# Editing a nanobody against an actinomycete response regulator

The target was a response regulator transcription factor from Actinomycetes, possibly a single domain of it: MEVVHLTRTELLVLRELTTGQTLAKVAGTTFTSVNTIKTHVRSIYRKLGVGSRAEAIARARELRLLK

The starting binder was a nanobody of 122 residues: QVQLAESGGGLVQAGGSLRLSCAASGRTSDIFDMGWFRQAPGKERDFVAGISEDGSSTYYADSVKGRFTITRDNYKNTLYLQMDSLKPEDTAVYYCKGYWFDRRRGIVEAVWGQGTLVTVSS

The site combined helical target residues, including Arg8, Leu11, Leu12, Arg15, Glu16 and Gly28 to Thr30, with loops bearing Phe31 and Arg64 to Lys67. The nanobody met it with its three binding loops, CDR1, CDR2 and CDR3, and with part of its framework. Numbering runs sequentially along each chain rather than following an antibody scheme.

Nothing was measured in the lab: every structure was computed, and every outcome was judged from a predicted interface. Each trial edited the current lead, initially the starting nanobody, and was compared with it.

## Trial 1: Phe32Tyr + Glu53Asp + Tyr99Ala

Phe32Tyr + Glu53Asp + Tyr99Ala, one edit in each binding loop, was predicted to be damaging. Originally, Phe32 lay against the target's Arg8 and Leu12, and Glu53 formed a salt bridge with Arg8. Tyr99 covered the target's Leu12, Glu16 and Phe31, hydrogen bonding to Glu16 and the Thr29 backbone. The variant could not be placed reliably. Losing that central ring was a plausible cause, though the edits could not be separated.

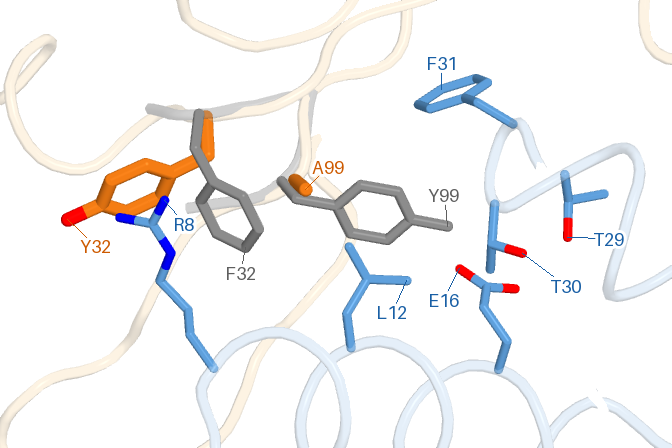
Tyr99Ala and Phe32Tyr overlaid on the earlier pose near target Arg8, Leu12, Glu16 and Phe31, with old side chains gray, new ones orange and target residues blue. Throughout, dashed lines are the polar contacts of just the one model drawn; the description keeps to bonds found in a majority of the models.

## Trial 2: Phe32Leu + Tyr99Arg + Gly106Phe

The prediction for Phe32Leu + Tyr99Arg + Gly106Phe was damaging, and no dependable complex emerged. Arginine might have paired with the target's Glu16, but it brought charge to a position beside Leu12 and Phe31. In CDR3, Gly106 had only grazed the target's Leu11, and a ring there might not have fitted. The starting design remained the current lead.

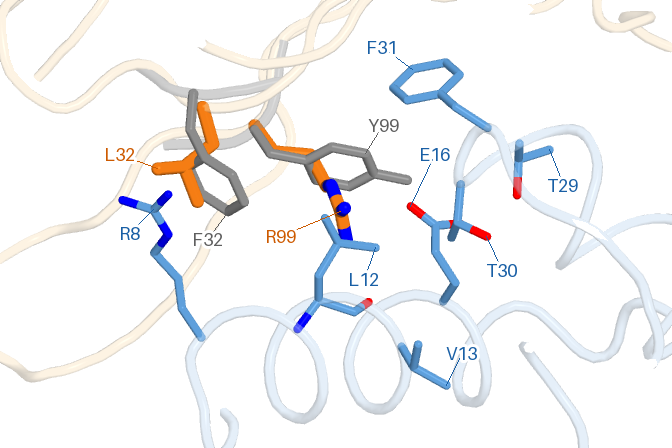
Tyr99Arg and Phe32Leu overlaid on the earlier pose, with target Arg8, Leu12, Glu16 and Phe31.

## Trial 3: Phe32Lys

On its own, Phe32Lys was predicted to be damaging. The CDR1 ring had rested on the target's Arg8 and Leu12, whereas the lysine variant had no trustworthy pose. A positive charge probably suited neither neighbor, one being positive itself and the other hydrophobic.

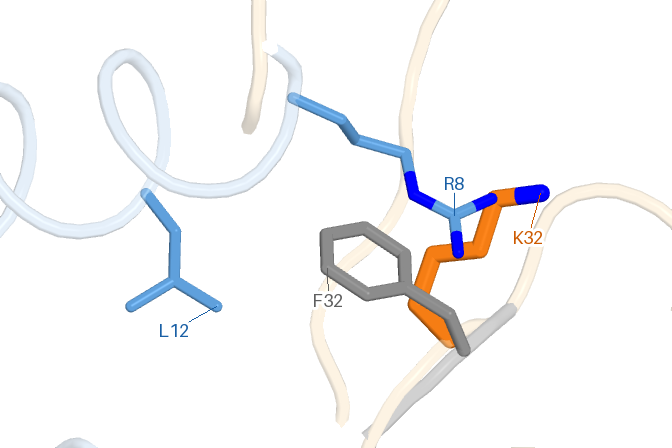
Phe32Lys overlaid on the earlier pose beside target Arg8 and Leu12.

## Trial 4: Asp33Lys + Val108Ile

Asp33Lys + Val108Ile was predicted to be tolerated, with essentially no change. In CDR1, Lys33 kept the aspartate's contact with the target's Phe31, reached Leu12 and hydrogen bonded to the Thr30 backbone. In CDR3, Ile108 kept the valine's contacts with target Leu11 and Leu12 and added Arg15. The extra contacts brought no net gain, and the pair was not carried forward.

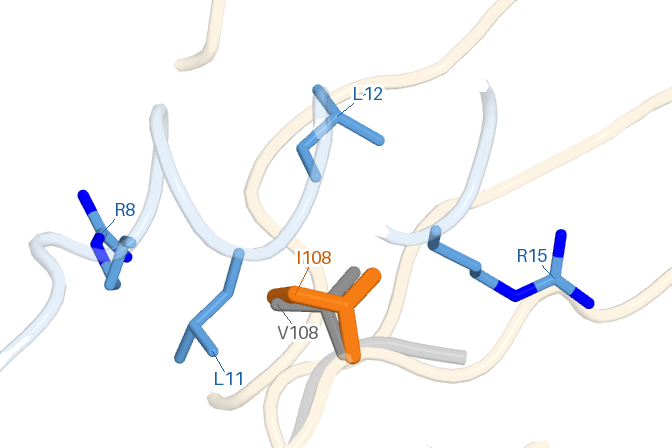
Val108Ile beside target Leu11, Leu12 and Arg15.

## Trial 5: Phe32Leu + Asp33Pro + Tyr99Phe

Phe32Leu + Asp33Pro + Tyr99Phe was predicted to be advantageous and became the current lead. Leu32 still met the target's Arg8 and Leu12, while Pro33 touched Leu12 as well as Phe31. Phe99 gave up the tyrosine's hydrogen bonds but nestled among target Leu12, Glu16, Thr29, Thr30 and Phe31. Elsewhere, the binder's Tyr59 reached target Thr32 and its Ile107 reached Leu66, while Glu53 lost its salt bridge to Arg8.

Removing a charge and a hydroxyl may have suited the hydrophobic surface formed by Leu12 and Phe31, but the credit belonged to the three edits together.

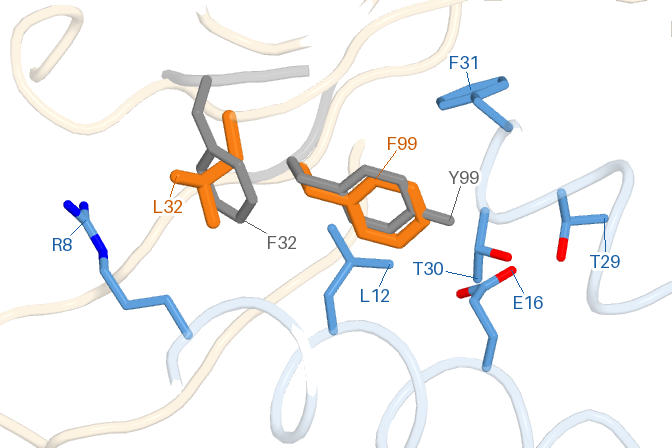
Tyr99Phe and Phe32Leu among target Arg8, Leu12, Glu16, Thr29, Thr30 and Phe31.

## Trial 6: Gly50Asp

Gly50Asp, in CDR2, was predicted to be severely damaging. The glycine had made only glancing contact with the target's Phe31, and with aspartate no convincing pose was found. The likely problem was too little room for a side chain beside that ring, perhaps compounded by burying a charge.

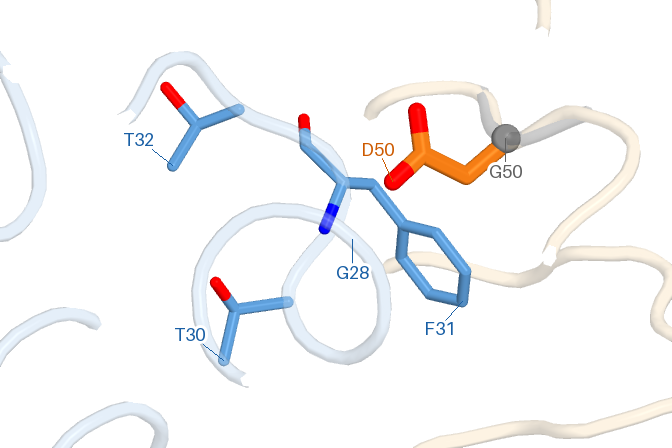
Gly50Asp overlaid on the earlier pose near target Gly28, Thr30, Phe31 and Thr32.

## Trial 7: Pro33Met

A damaging effect was predicted for Pro33Met. Methionine touched the target's Leu12 and Phe31 just as proline had, but the binder's Phe99 lost contact with target Thr29. Hydrophobicity alone was apparently not enough here; proline's compact, rigid ring may have held CDR1 in a more suitable shape.

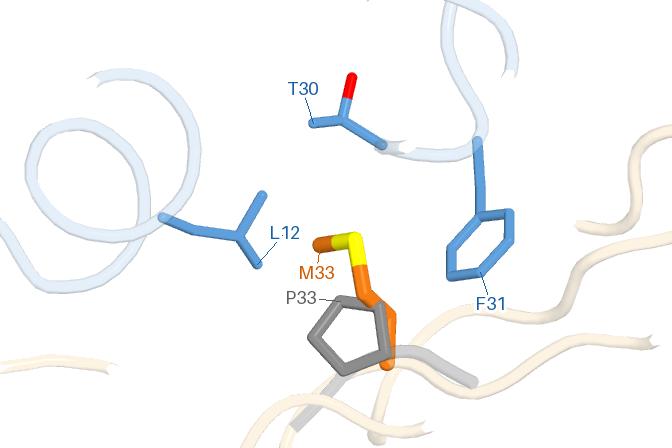
Pro33Met beside target Leu12, Thr30 and Phe31.

## Trial 8: Gly106Ser + Ile107Val + Val108Met

Three neighboring CDR3 edits, Gly106Ser + Ile107Val + Val108Met, were together predicted to be damaging. Ser106 skimmed the target's Leu11, Arg64 and Leu65, and Val107 stayed on Leu65 and Leu66. Met108 added target Arg15 to the valine's contacts with Leu11 and Leu12. Since the same partners were retained, the contacts did not explain the setback.

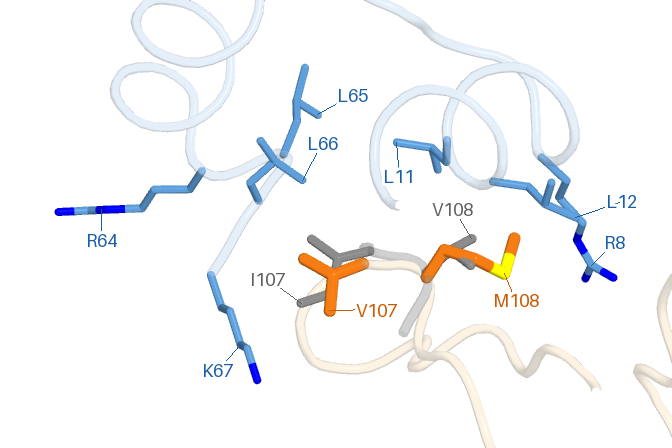
Val108Met and Ile107Val with target Leu11, Leu12, Leu65 and Leu66.

## Trial 9: Phe101Leu + Ile107Asp

Phe101Leu + Ile107Asp proved strongly damaging in the prediction. In CDR3, Phe101 had lain against the target's Arg8 and Leu11, and Ile107 against Leu65 and Leu66. The variant's placement was uncertain. A carboxylate would be a poor partner for two leucines, although losing the aromatic ring could also have mattered.

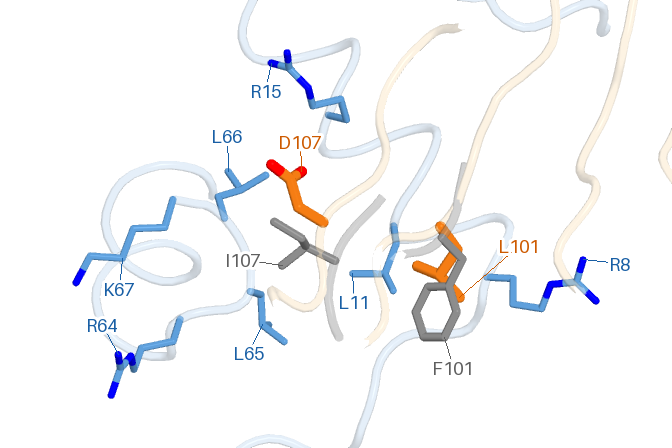
Ile107Asp and Phe101Leu with target Arg8, Leu11, Leu65 and Leu66.

## Trial 10: Leu32Gln

Leu32Gln was predicted to be very damaging. Leucine had contacted the target's Arg8 and Leu12, and the glutamine variant gave no reliable pose. Taken with the earlier lysine, this suggested that a long polar side chain was unwelcome beside Leu12.

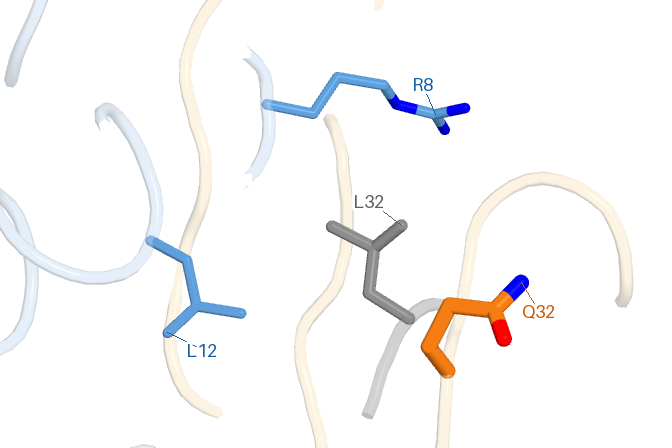
Leu32Gln overlaid on the earlier pose beside target Arg8 and Leu12.

## Trial 11: Leu32Gly

Leu32Gly was predicted to be tolerated, coming out about level with the current lead, which was kept. Glycine made no lasting contact with the target. The binder's Glu53 regained its salt bridge to target Arg8 and Val108 reached Arg15, while Phe101 left Leu11. Position 32 thus seemed able to do without a side chain, even though an unsuitable one was costly.

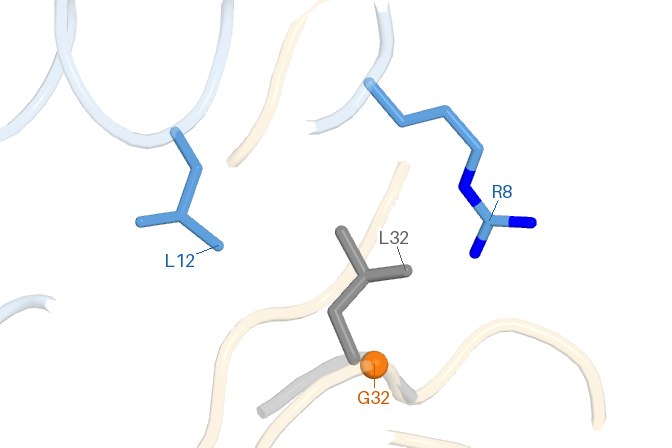
Leu32Gly beside target Arg8 and Leu12.

## Trial 12: Ala110Pro

Ala110Pro, late in CDR3, was predicted to be advantageous and gave a new current lead. Alanine had merely brushed the target's Arg15 and Glu16, whereas proline settled against Arg15. The binder's Pro33 lost contact with target Phe31. The new ring probably offered the arginine more surface, and it may also have stiffened the loop.

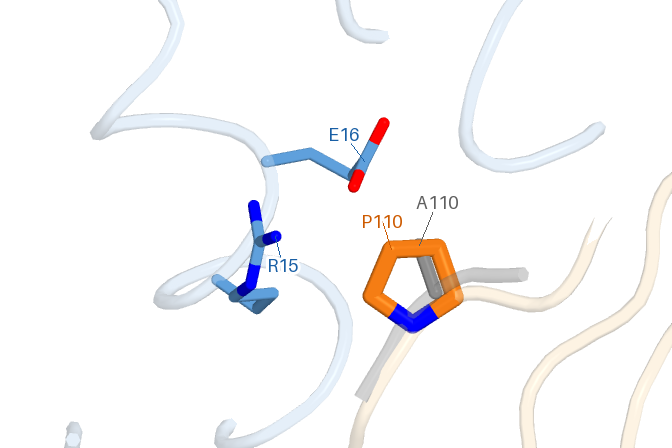
Ala110Pro beside target Arg15 and Glu16.

## Trial 13: Phe99Met + Phe101Asp

For Phe99Met + Phe101Asp, the predicted effect was severely damaging. Phe99 had filled the space among the target's Leu12, Glu16, Thr29, Thr30 and Phe31, and Phe101 had leaned on Arg8. With both rings gone, the binder could not be positioned with confidence. Any attraction between aspartate and Arg8 apparently failed to make up for the lost packing.

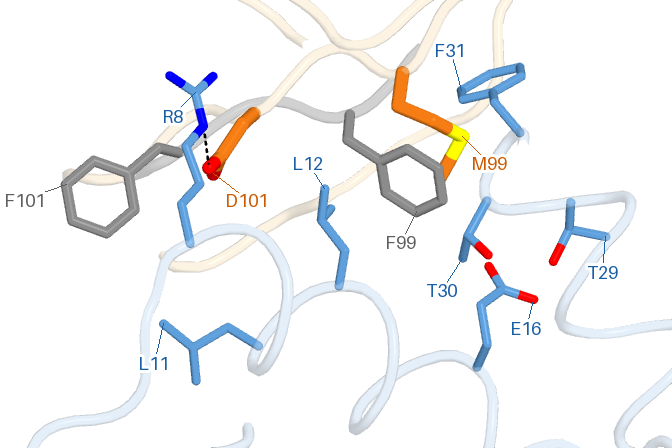
Phe99Met and Phe101Asp with target Arg8, Leu12, Glu16 and Phe31.

## Trial 14: Gly50Ala

Gly50Ala added only a methyl group, yet was predicted to be strongly damaging. Alanine pressed on the target's Phe31, which glycine had hardly touched, and the binder's Pro33 regained contact with that ring. These gains did not account for the result. Together with the aspartate variant, it suggested that even a small side chain crowded Phe31.

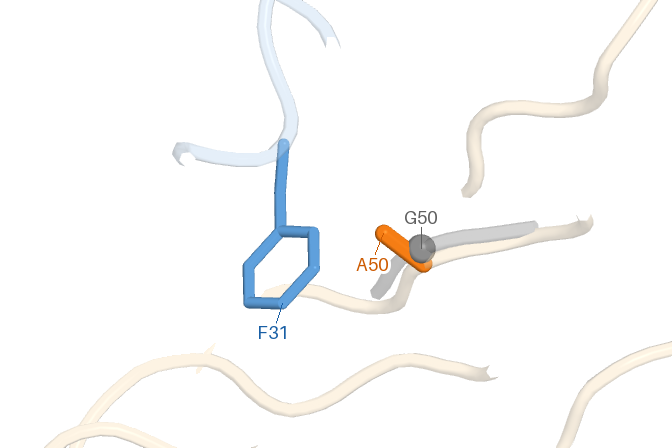
Gly50Ala beside target Phe31.

## Trial 15: Thr28Gly + Pro110Ala

Thr28Gly + Pro110Ala was predicted to be damaging. Position 28, in CDR1, had no persistent target contact before or after, while Ala110 went back to grazing the target's Arg15 and Glu16. The binder's Pro33 regained target Phe31, and Leu32 lost Arg8. The result agreed with proline's earlier benefit, though the glycine could have contributed.

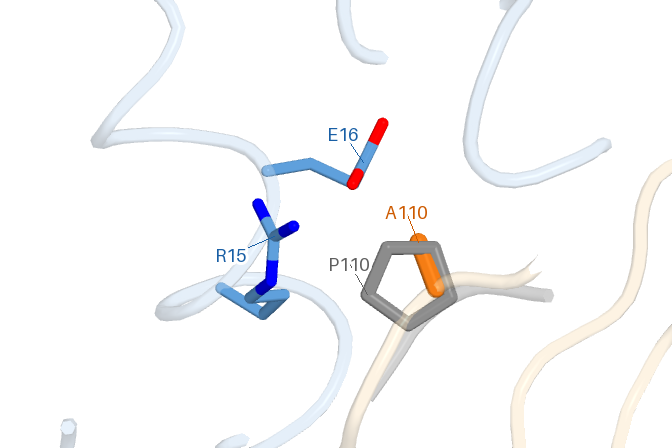
Pro110Ala beside target Arg15 and Glu16.

## Trial 16: Gly106Ala + Val108Arg

A heavily damaging outcome was predicted for Gly106Ala + Val108Arg. Gly106 had lightly touched the target's Leu11, and Val108 had sat on Leu11 and Leu12. No credible pose was obtained. Arginine would have put a long, positive side chain on a hydrophobic patch near the target's Arg15, but the loop might also have needed its glycine.

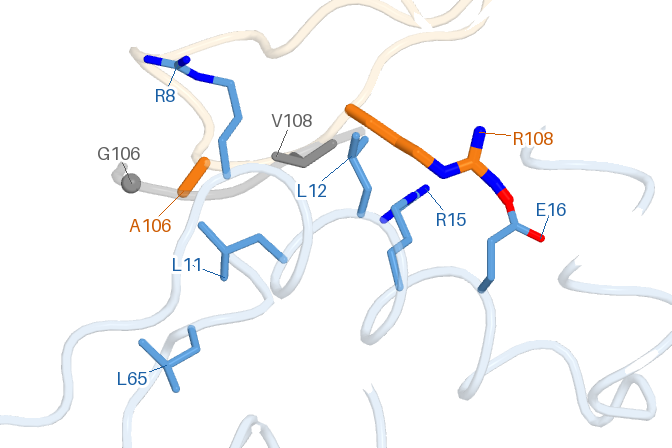
Val108Arg and Gly106Ala near target Leu11, Leu12 and Arg15.

## Trial 17: Gly35Phe + Phe99Leu

Gly35Phe + Phe99Leu was predicted to be damaging. At the end of CDR1, Phe35 met the target's Thr29, where glycine had grazed Phe31. Leu99 kept target Leu12 and Glu16 but lost Thr29, Thr30 and Phe31.

The surroundings shifted too. The binder's Phe37 lost target Thr29 and Phe31, and Leu32 lost Arg8, while Phe47 gained Thr29, and Pro33 and Ser52 gained Phe31. The new ring seemed to rearrange the packing without replacing what Phe99 had supplied.

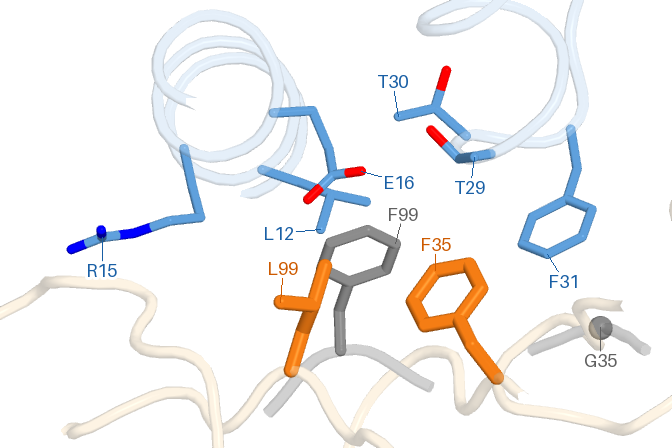
Phe99Leu and Gly35Phe with target Leu12, Glu16, Thr29, Thr30 and Phe31.

## Trial 18: Ile31Ser + Phe101Tyr

Ile31Ser + Phe101Tyr was predicted to be advantageous and took over as the current lead. Position 31, in CDR1, made no consistent target contact either way, and Tyr101 lay on the target's Arg8 as phenylalanine had. The binder's Asp30 gained a salt bridge to Arg8 and Pro33 recovered Phe31, while Leu32 left Arg8 and Phe99 left Thr29. The salt bridge may explain the gain, but neither edit was tested alone.

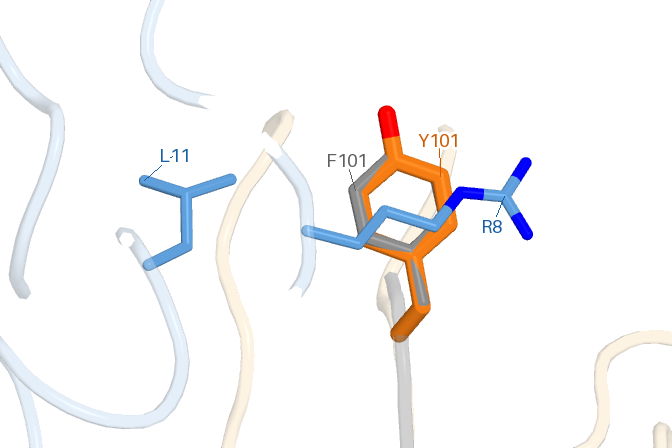
Phe101Tyr beside target Arg8 and Leu11.

## Trial 19: Ile51Val + Lys97Arg

Though conservative, Ile51Val + Lys97Arg was predicted to be damaging. In CDR2, Val51 brushed the target's Phe31 as isoleucine had. In CDR3, Arg97 reproduced the lysine's salt bridge to target Glu16, its hydrogen bond to the Thr29 backbone and its contact with Phe31. The contacts offered no explanation, and the current lead stood.

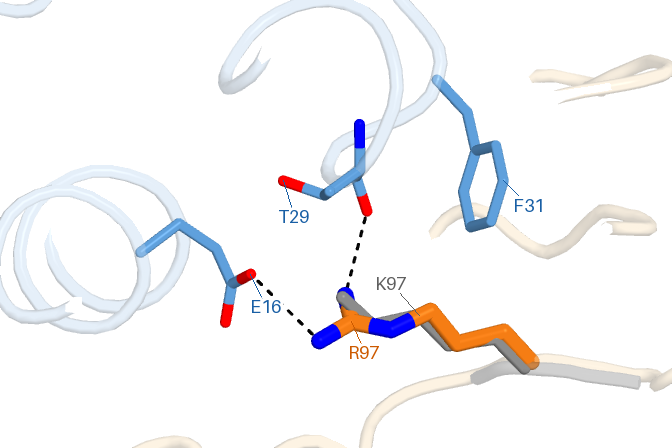
Lys97Arg with target Glu16, Thr29 and Phe31.

## What this target wants from a binder

The best design came from trial 18 and carried Ile31Ser + Phe32Leu + Asp33Pro + Tyr99Phe + Phe101Tyr + Ala110Pro: QVQLAESGGGLVQAGGSLRLSCAASGRTSDSLPMGWFRQAPGKERDFVAGISEDGSSTYYADSVKGRFTITRDNYKNTLYLQMDSLKPEDTAVYYCKGFWYDRRRGIVEPVWGQGTLVTVSS

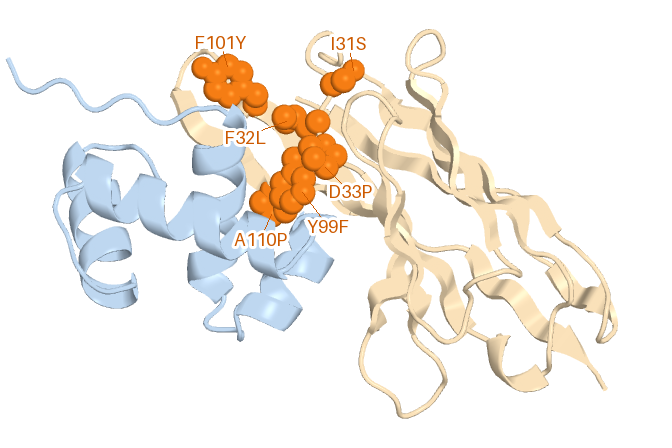
The final complex, with the target pale blue, the binder pale orange and side chains that differ from the start as orange spheres.

This design was predicted to be far better than the start, with a confidently modelled interface. The predictions favored a close, largely nonpolar enclosure for the target's Phe31, supplied by the binder's Pro33, Phe37, Phe47, Tyr59 and Phe99, with glycine at position 50 apparently leaving room. They also favored hydrophobic cover for the target's leucines: Pro33 and Phe99 on Leu12, Val108 on Leu11 and Leu12, and Ile107 on Leu65 and Leu66. Every variant lacking an aromatic ring at 99 or 101 fared worse, although each carried other edits.

The target's charges were met by opposite charges and by rings. Its Arg8 had the binder's Asp30 and Tyr101, its Arg15 had Glu109 and Pro110, and its Glu16 had Lys97. The binder's Arg103 and Arg105 remained near like charges, target Arg8 and Lys67, and were never edited.

The predictions argued against side chains at binder position 50, long polar ones at 32, and trading away the prolines at 33 and 110. Less certainly, since the edits came in combinations, they disfavored charges at 99, 101, 107 and 108 and replacing Gly106. Overall, they favored compact hydrophobic packing with complementary charges around it, and extra contacts alone were no guarantee of improvement.